# Mutational analysis of a minibinder against a plant cupin domain

The target was an (S)-ureidoglycine aminohydrolase cupin domain-containing protein from flowering plants (Mesangiospermae), and the sequence used may represent one domain of it.

Target sequence: MASGSSNPDSMDTDPPGGLSIAVERNPPESRLQQLGVRSWPKWGCPPGKFPVKFDARQTCYLLKGKVRAHIKGSSECVEFGAGDLVVFPKGLSCTWDVVAAVDKYYKFDSS

Starting 72-residue minibinder: QSALQRLLKRLKRIMERELGSKEAAEIMMDYFVEKMKENIPDLNDLEAVVQFFKDQMIGFSGAKLKLSAYDQ

Predicted structure:
Amino acid sequence: MASGSSNPDSMDTDPPGGLSIAVERNPPESRLQQLGVRSWPKWGCPPGKFPVKFDARQTCYLLKGKVRAHIKGSSECVEFGAGDLVVFPKGLSCTWDVVAAVDKYYKFDSS
Amino acid sequence: QSALQRLLKRLKRIMERELGSKEAAEIMMDYFVEKMKENIPDLNDLEAVVQFFKDQMIGFSGAKLKLSAYDQ
């Protein structure tokens, strides 16, 4: 249940700060085109462990990489990588354990 | 000591503050410098270098990169 995907667990969803990372595995190209993903700015980072805080909601699509994100204040670990469409909610703090170098399209949303 | 080298030194200090780790900042800066060399044909164009690093910091966490010390 907990490994390899963003599955909400009812025991983890109620408290304040119960922010979670949403992962859509391998969406079809038509969905990426509908969202305009390939026109978004690009970003990348090397392997390593980096603290990350999201001041705004970010949607991204990974072209390369593998990340284990450890959500601050939680035992939850969310894994995502190449071919995943990922949403980080505003206010999320986590540590990214970057296993393989990341290359992604990203967009910050107003909400 | 070139203007580029002074700028990169300043950017590294900013990265150290943002990441809270000198080791993590060194790793990230080395990576961004490699990407800078791949993406900017004239590294004497310091405006392009500054904009590149602004974009990298925005894409990382939405944090604004403070470059005012260089522009002053």
């Amino acid at each position: 249940m907990a490994s390899g995907s963003s599955n909400p667990d009812s025991m983890d969803t109620d408290p304040p700060g119960g922010l979670s990372i949403a992962v859509e595995r391998n969406p079809p190209e038509s969905r990426l085109q509908q969202l305009g993903v390939r026109s978004w700015p690009k970003w990348g980072c090397p392997p390593g462990k980096f603290p990350v805080k999201f001041d705004a909601r970010q949607t991204c699509y990974l072209l390369k990489g593998k990340v284990r994100a450890h959500i601050k204040g939680s035992s939850e670990c969310v894994e995502f990588g190449a071919g995943d469409l990922v949403v980080f909610p505003k206010g999320l703090s986590c540590t990214w354990d970057v296993v393989a170098a990341v290359d992604k399209y990203y967009k910050f949303d107003s909400s | 000591q070139s203007a580029l080298q002074r700028l990169l030194k300043r950017l590294k200090r900013i990265m150290e503050r943002e990441l809270g780790s000198k080791e993590a900042a060194e790793i990230m800066m080395d990576y961004f410098v490699e990407k800078m060399k791949e993406n900017i044909p004239d590294l004497n164009d310091l405006e392009a270098v500054v904009q590149f690093f602004k974009d990298q910091m925005i894409g990382f966490s939405g944090a604004k990169l403070k470059l005012s010390a260089y522009d002053q």

The site lay mainly on the target's β-strands and was rich in aromatic residues, including Trp43, Phe50, Trp96, Tyr106 and Phe108. Target loops contributed Pro46, Pro47, Asp55 and Ala56.

All structures and effects on binding described here were predicted computationally, and none was measured. Each mutant was built on, and compared with, the best design up to that point, termed the reference.

## 1. Gly59Arg

Gly59Arg scored below the starting design. In binder helix 3, Gly59 had made only glancing contact with target Trp43, Gln58, Lys104, Tyr106 and Phe108. The mutant could not be placed reliably on the target, but a long, charged side chain plausibly lacked room among these residues.

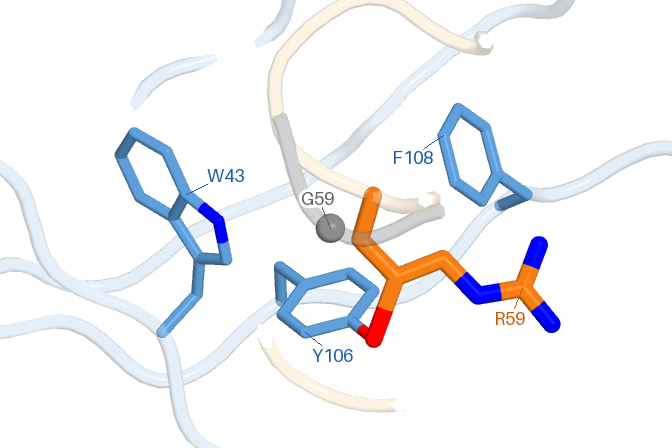
Gly59Arg is shown with target Trp43, Tyr106 and Phe108, with the old residue in gray, the new one in orange and the target residues in blue. In every panel, a dashed line is a polar contact in that particular model; the discussion ignores those that don't recur across predictions.

## 2. Leu19Tyr

Leu19Tyr left predicted affinity essentially unchanged and was not kept. In helix 1, leucine had rested against target Phe50, whereas tyrosine met target Pro51. Binder Phe32 and Phe60 gained contacts with target Trp43 and Trp96, respectively, and the binder's Gly59 backbone formed a hydrogen bond to target Lys104. Binder Met28 lost target Pro46, and the rearrangement brought no net benefit.

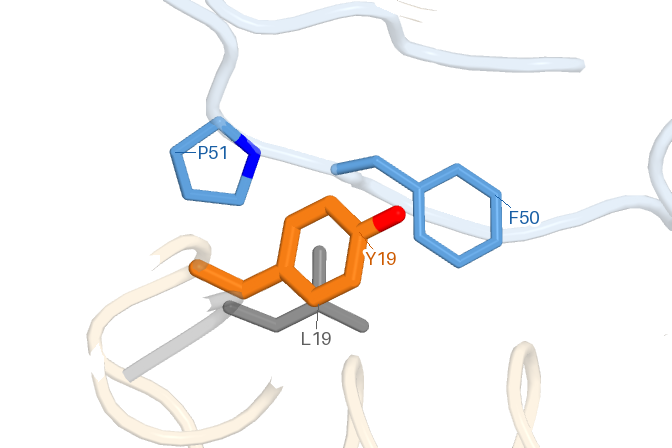
Leu19Tyr is shown with target Phe50 and Pro51.

## 3. Tyr31Leu

Tyr31Leu was computed to be unfavorable. The tyrosine, in helix 2, had lain across target Gly44, Cys45 and Pro46. A branched aliphatic group may have suited this stretch less well than a flat ring, although the mutant's binding geometry was too uncertain to confirm this.

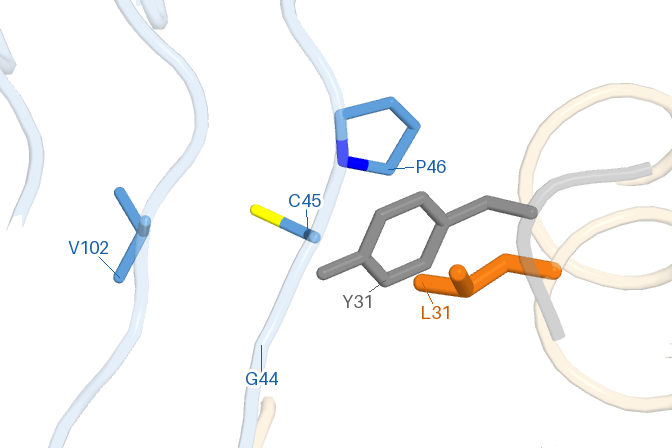
Tyr31Leu is shown with target Gly44, Cys45, Pro46 and Val102.

## 4. Gln56Arg/Ile58Val

Predicted affinity decreased with Gln56Arg/Ile58Val. In binder helix 3, Gln56 had engaged target Trp43 through packing and a backbone hydrogen bond, while Ile58 had contacted target Phe108. No dependable model of the mutant complex emerged. The added charge, the smaller hydrophobic side chain or both could have been responsible.

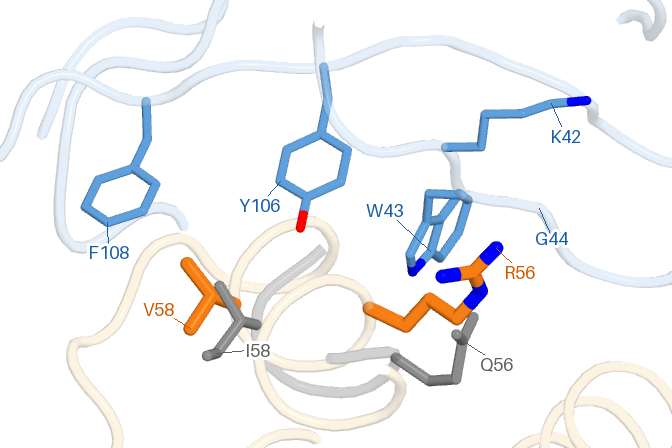
Gln56Arg/Ile58Val is shown with target Lys42, Trp43, Gly44, Tyr106 and Phe108.

## 5. Gly59Asp

Gly59Asp scored below the reference. The glycine had sat close to target Lys104 and several aromatic rings, and with aspartate the binder's placement became uncertain. Because side chains of both charges were unfavorable here, limited space or the cost of burying a charge seemed a likelier cause than the sign of that charge.

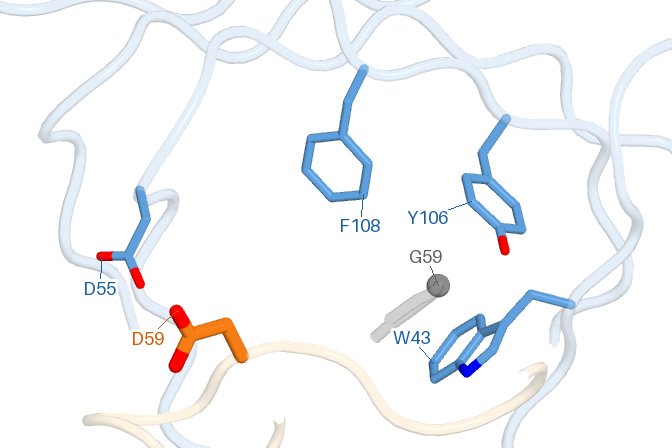
Gly59Asp, superimposed on the reference pose, is shown with target Trp43, Asp55, Tyr106 and Phe108.

## 6. Lys66Pro

Lys66Pro was computed to be neutral and was not retained. Neither residue made a persistent contact with the target from this binder loop, which apparently tolerated both the loss of a charge and a more constrained backbone.

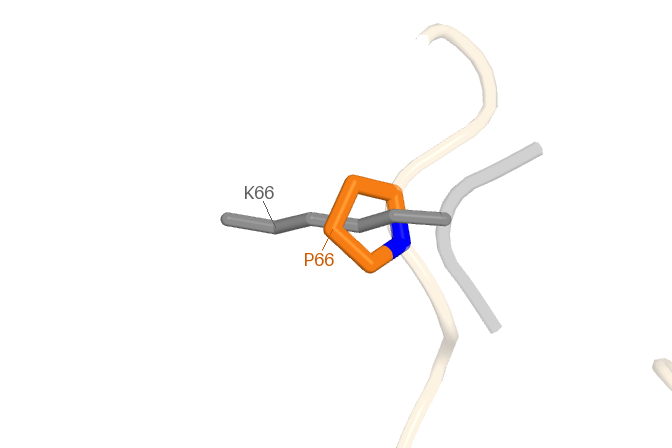
Lys66Pro is shown with no target residue near enough to be drawn.

## 7. Tyr31Asn

Tyr31Asn scored about level with the reference, so tyrosine was kept. Asparagine preserved the contact with target Pro46 but gave up those with Gly44 and Cys45, while binder Gln56 gained a hydrogen bond to the backbone of target Gly44. That bond may have offset the lost packing. Despite the leucine result, an aromatic ring was evidently not essential here.

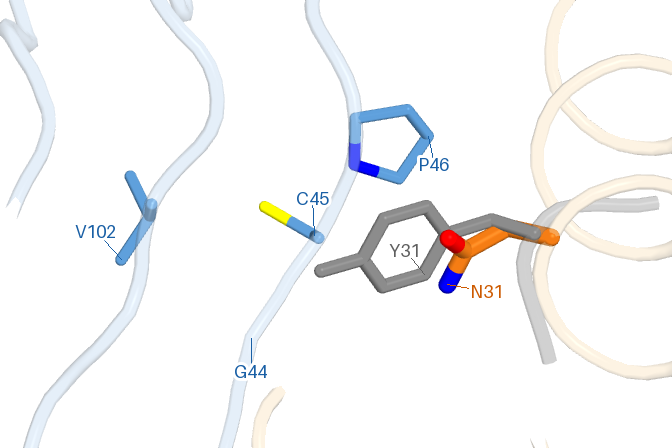
Tyr31Asn is shown with target Gly44, Cys45, Pro46 and Val102.

## 8. Tyr31Val/Ser61Arg

The Tyr31Val/Ser61Arg pair was computed to be unfavorable. Binder Tyr31 had covered target Gly44 to Pro46, and Ser61 in helix 3 had only grazed target Lys53, Phe54, Asp55 and Phe108. The mutant had no well-defined position on the target. Valine may have shared leucine's drawback, but its effect could not be separated from that of arginine.

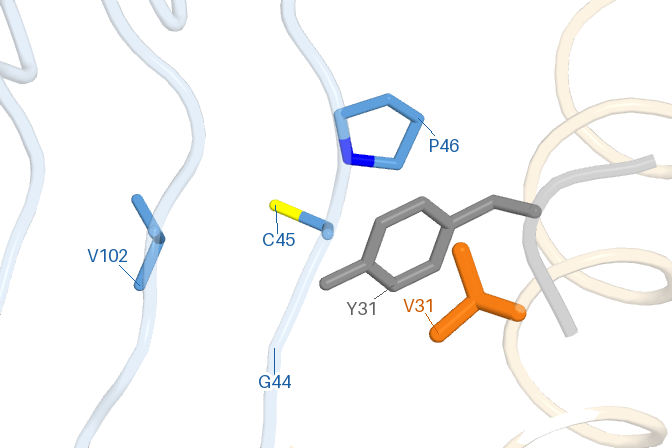
The Tyr31Val mutation is shown with target Gly44, Cys45, Pro46 and Val102.

## 9. Ala63Gly

Ala63Gly made no appreciable difference to predicted affinity, and the starting design remained the reference. This binder loop position exchanged a marginal contact with target Asp55 for an equally marginal one with target Phe108, suggesting that the methyl group had contributed little.

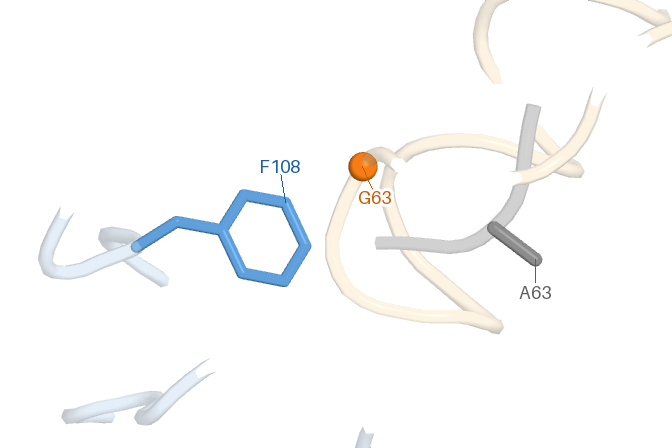
Ala63Gly is shown with target Phe108, with the earlier binder superimposed on the mutant's pose.

## 10. Ile58Tyr

Predicted affinity increased greatly with Ile58Tyr, and this mutant became the reference. Isoleucine had reached only target Phe108 from helix 3, whereas tyrosine lay against both Tyr106 and Phe108. The neighboring binder residues Gly59 and Phe60 gained backbone hydrogen bonds to target Lys104 and Gln58, respectively. In helix 2, Met28 gained target Trp43, although both Met28 and Ile27 lost target Pro46.

The larger ring probably covered the target's aromatic pair more fully and seated helix 3 where its backbone could form hydrogen bonds.

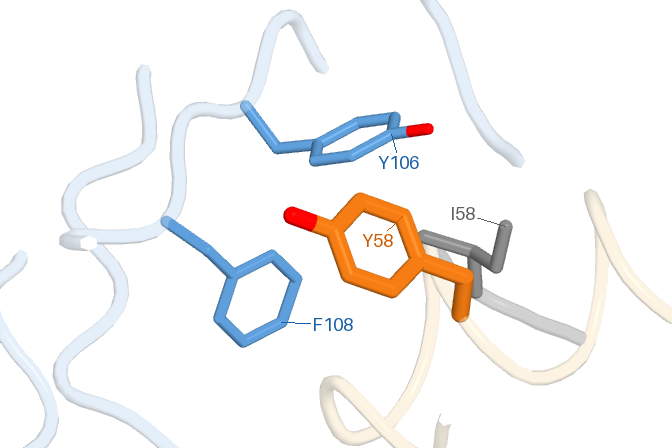
Ile58Tyr is shown with target Tyr106 and Phe108.

## 11. Leu67Ile

Leu67Ile scored above the reference and was carried forward with Ile58Tyr. Neither isomer held a stable contact with the target from this binder loop, so the contacts did not explain the gain.

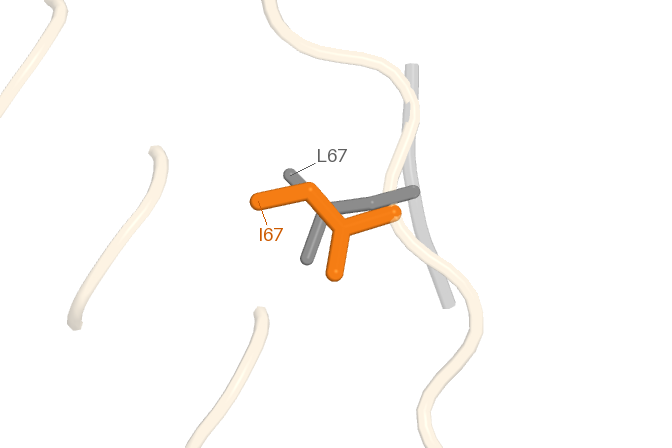
Leu67Ile is shown with no target residue near enough to be drawn.

## 12. Phe32Val/Gln56Tyr

Phe32Val/Gln56Tyr was computed to be favorable, and both mutations entered the reference. Binder Tyr56 kept glutamine's packing and backbone hydrogen bond with target Trp43 and added a hydrogen bond to the backbone of target Gly44. Position 32, in helix 2, had no lasting target contact before or after, and binder Met28 lost target Cys45. Tyrosine offered the more visible explanation, combining a ring beside tryptophan with an extra polar contact, but neither mutation was tested alone.

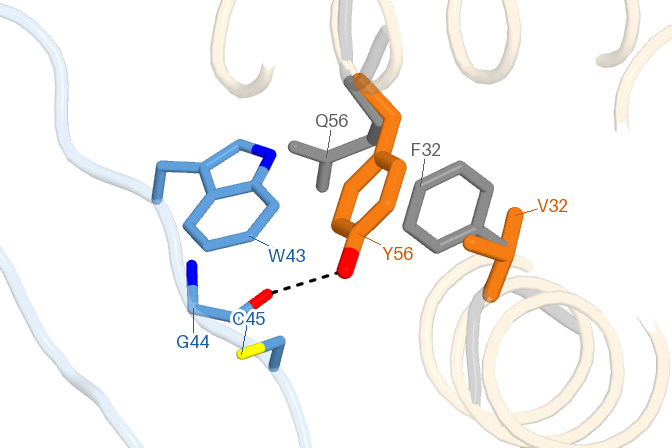
Phe32Val/Gln56Tyr is shown with target Trp43, Gly44 and Cys45.

## 13. Asp55His

The binder mutation Asp55His scored on a par with the reference and was not adopted. Both residues only brushed target Tyr106 from helix 3, consistent with a peripheral position where the negative charge mattered little.

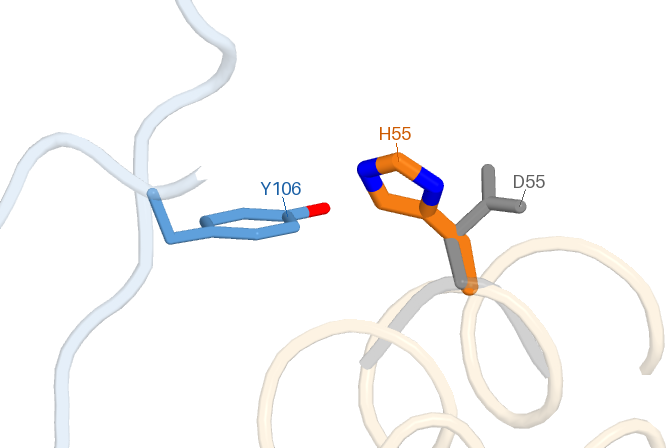
Binder Asp55His is shown with target Tyr106.

## 14. Gly62Asn

Gly62Asn decreased predicted affinity. In the loop after helix 3, glycine had scarcely touched target Asp55 and Phe108, whereas asparagine pressed against both and against target Ala56. The backbone hydrogen bond of binder Gly59 switched from target Lys104 to Gln58, and binder Phe60 lost both its hydrogen bond to target Gln58 and its contact with target Phe50. The added side chain appeared to gain local contacts at the expense of the adjacent helix.

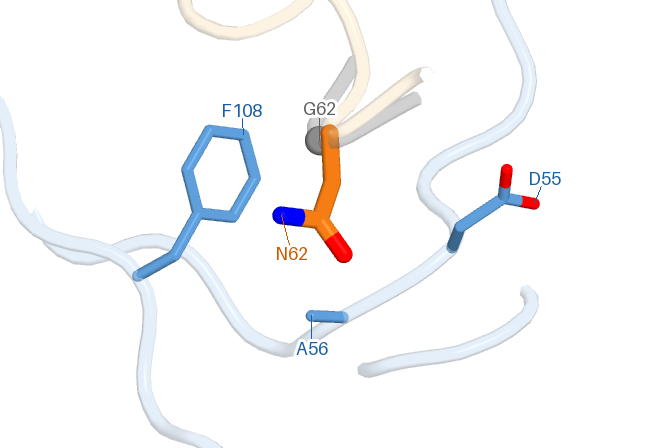
Gly62Asn is shown with target Asp55, Ala56 and Phe108.

## 15. Ala24Leu

Ala24Leu scored below the reference. In helix 2, leucine retained alanine's contact with target Phe50 and also reached Lys49. However, binder Ile27 moved from target Phe50 to Pro46, binder Met28 moved from target Trp43 to Cys45, and the hydrogen bond of binder Gly59 shifted from target Lys104 to Gln58. The extra bulk may have nudged its helix 2 neighbors off their aromatic partners.

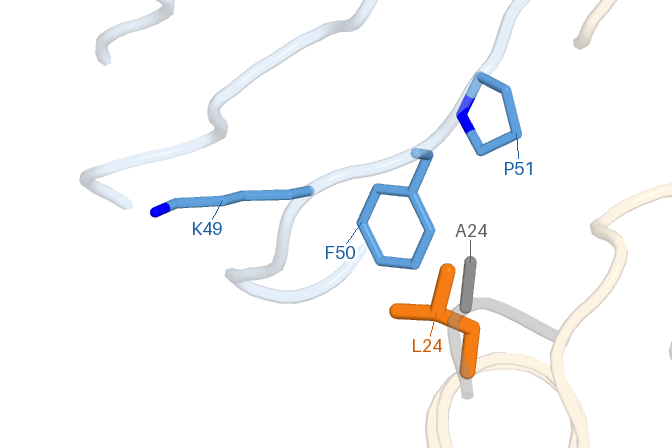
Ala24Leu is shown with target Lys49, Phe50 and Pro51.

## 16. Gly62Val

Gly62Val was computed to be strongly unfavorable. Like asparagine, valine made contacts with target Asp55, Ala56 and Phe108 beyond the reach of glycine. Binder Tyr58 lost target Tyr106, binder Met28 exchanged target Trp43 for Cys45, and the backbone hydrogen bond to target Gln58 passed from binder Phe60 to Gly59. With polar and nonpolar replacements both unfavorable, this loop probably depended on glycine's small size or backbone freedom, which β-branched valine would mimic especially poorly.

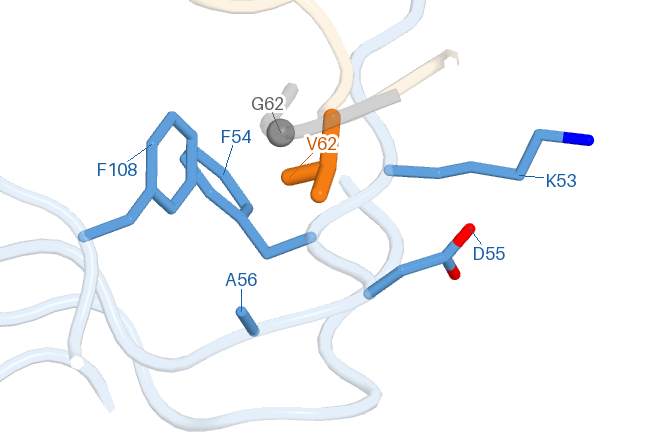
Gly62Val is shown with target Lys53, Phe54, Asp55, Ala56 and Phe108.

## 17. Met28Arg

Predicted affinity decreased with Met28Arg. Methionine had bridged target Trp43 and Phe50 from helix 2, whereas arginine contacted Cys45 and Phe50. Binder Ala24 and Ile27 lost target Phe50 as binder Leu19 gained it, and the hydrogen bond of binder Gly59 moved from target Lys104 to Gln58. A charged guanidinium group likely suited this aromatic patch less well than a nonpolar thioether.

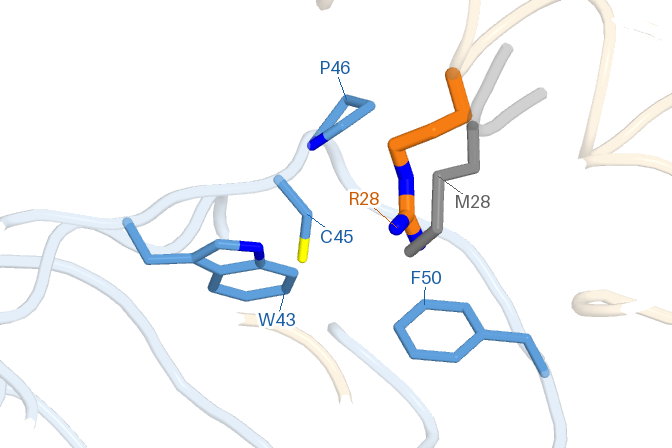
Met28Arg is shown with target Trp43, Cys45, Pro46 and Phe50.

## 18. Tyr31Trp/Gly62Trp

Tyr31Trp/Gly62Trp scored far below the reference. Binder Trp31 covered target Gly44, Cys45 and Pro46 as tyrosine had, while Trp62 lay against target Asp55, Ala56 and Phe108. Binder Met28, Tyr58 and Gly59 lost their respective interactions with target Trp43, Tyr106 and Lys104. The resemblance to Gly62Val pointed toward position 62, although a cost from Trp31 could not be excluded.

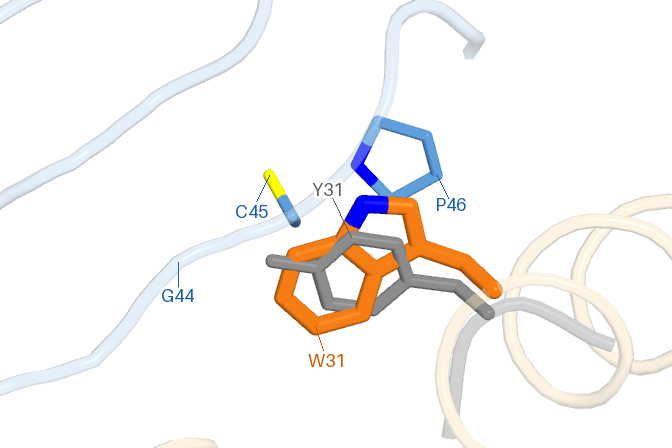
The Tyr31Trp mutation is shown with target Gly44, Cys45 and Pro46.

## 19. Ser61Trp/Ala63Tyr

Ser61Trp/Ala63Tyr produced a large decrease in predicted affinity. In the reference, binder Ser61 had formed a backbone-to-backbone hydrogen bond with target Asp55. Tryptophan kept this bond and added packing against target Val52 and Lys53, while binder Tyr63 contacted target Asp55 more fully than alanine had.

Elsewhere, binder Tyr58 lost target Tyr106, Met28 traded target Trp43 for Cys45, and Gly59 traded target Lys104 for Gln58. One or both bulky rings may have displaced the central interface.

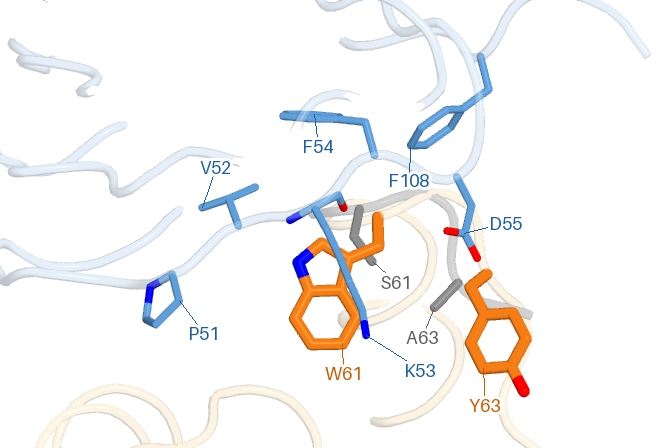
Ser61Trp/Ala63Tyr is shown with target Pro51, Val52, Lys53, Phe54, Asp55 and Phe108.

## Final design and target preferences

The best design was mutant 12, which carried Phe32Val/Gln56Tyr/Ile58Tyr/Leu67Ile. It scored far above the starting design, and its interface was predicted with confidence.

Final sequence: QSALQRLLKRLKRIMERELGSKEAAEIMMDYVVEKMKENIPDLNDLEAVVQFFKDYMYGFSGAKLKISAYDQ

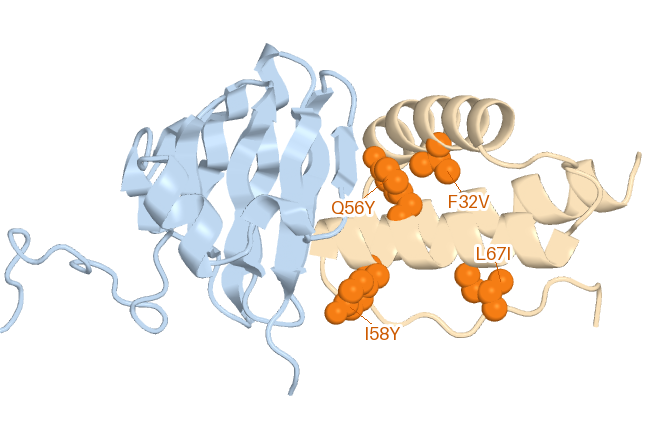
The final complex is shown with the target in pale blue, the binder in pale orange and the side chains that differ from the start as orange spheres.

The predictions favored a binder that met the target's aromatic strands with aromatic side chains from helix 3. Tyr58, spanning target Tyr106 and Phe108, had the clearest support. Tyr56, introduced together with Val32, engaged target Trp43 and Gly44, and Phe60, which was never varied, contacted target Trp43, Phe50, Val52 and Trp96. Backbone hydrogen bonds joined binder Gly59, Phe60 and Ser61 to target Lys104, Gln58 and Asp55, respectively.

In helix 2, the preferred arrangement placed a small Ala24 and nonpolar Ile27 and Met28 around target Phe50. Binder Tyr31 covered target Gly44 to Pro46, and asparagine was tolerated in its place whereas leucine was not. Binder Ile67 was favored for reasons not apparent at the interface.

The predictions disfavored charged residues at binder positions 28 and 59, added bulk at 24, paired large rings at 61 and 63, and every tested replacement of Gly62. They favored keeping glycine at 59 and 62 and preserving the central packing and hydrogen bonds over adding contacts at the rim.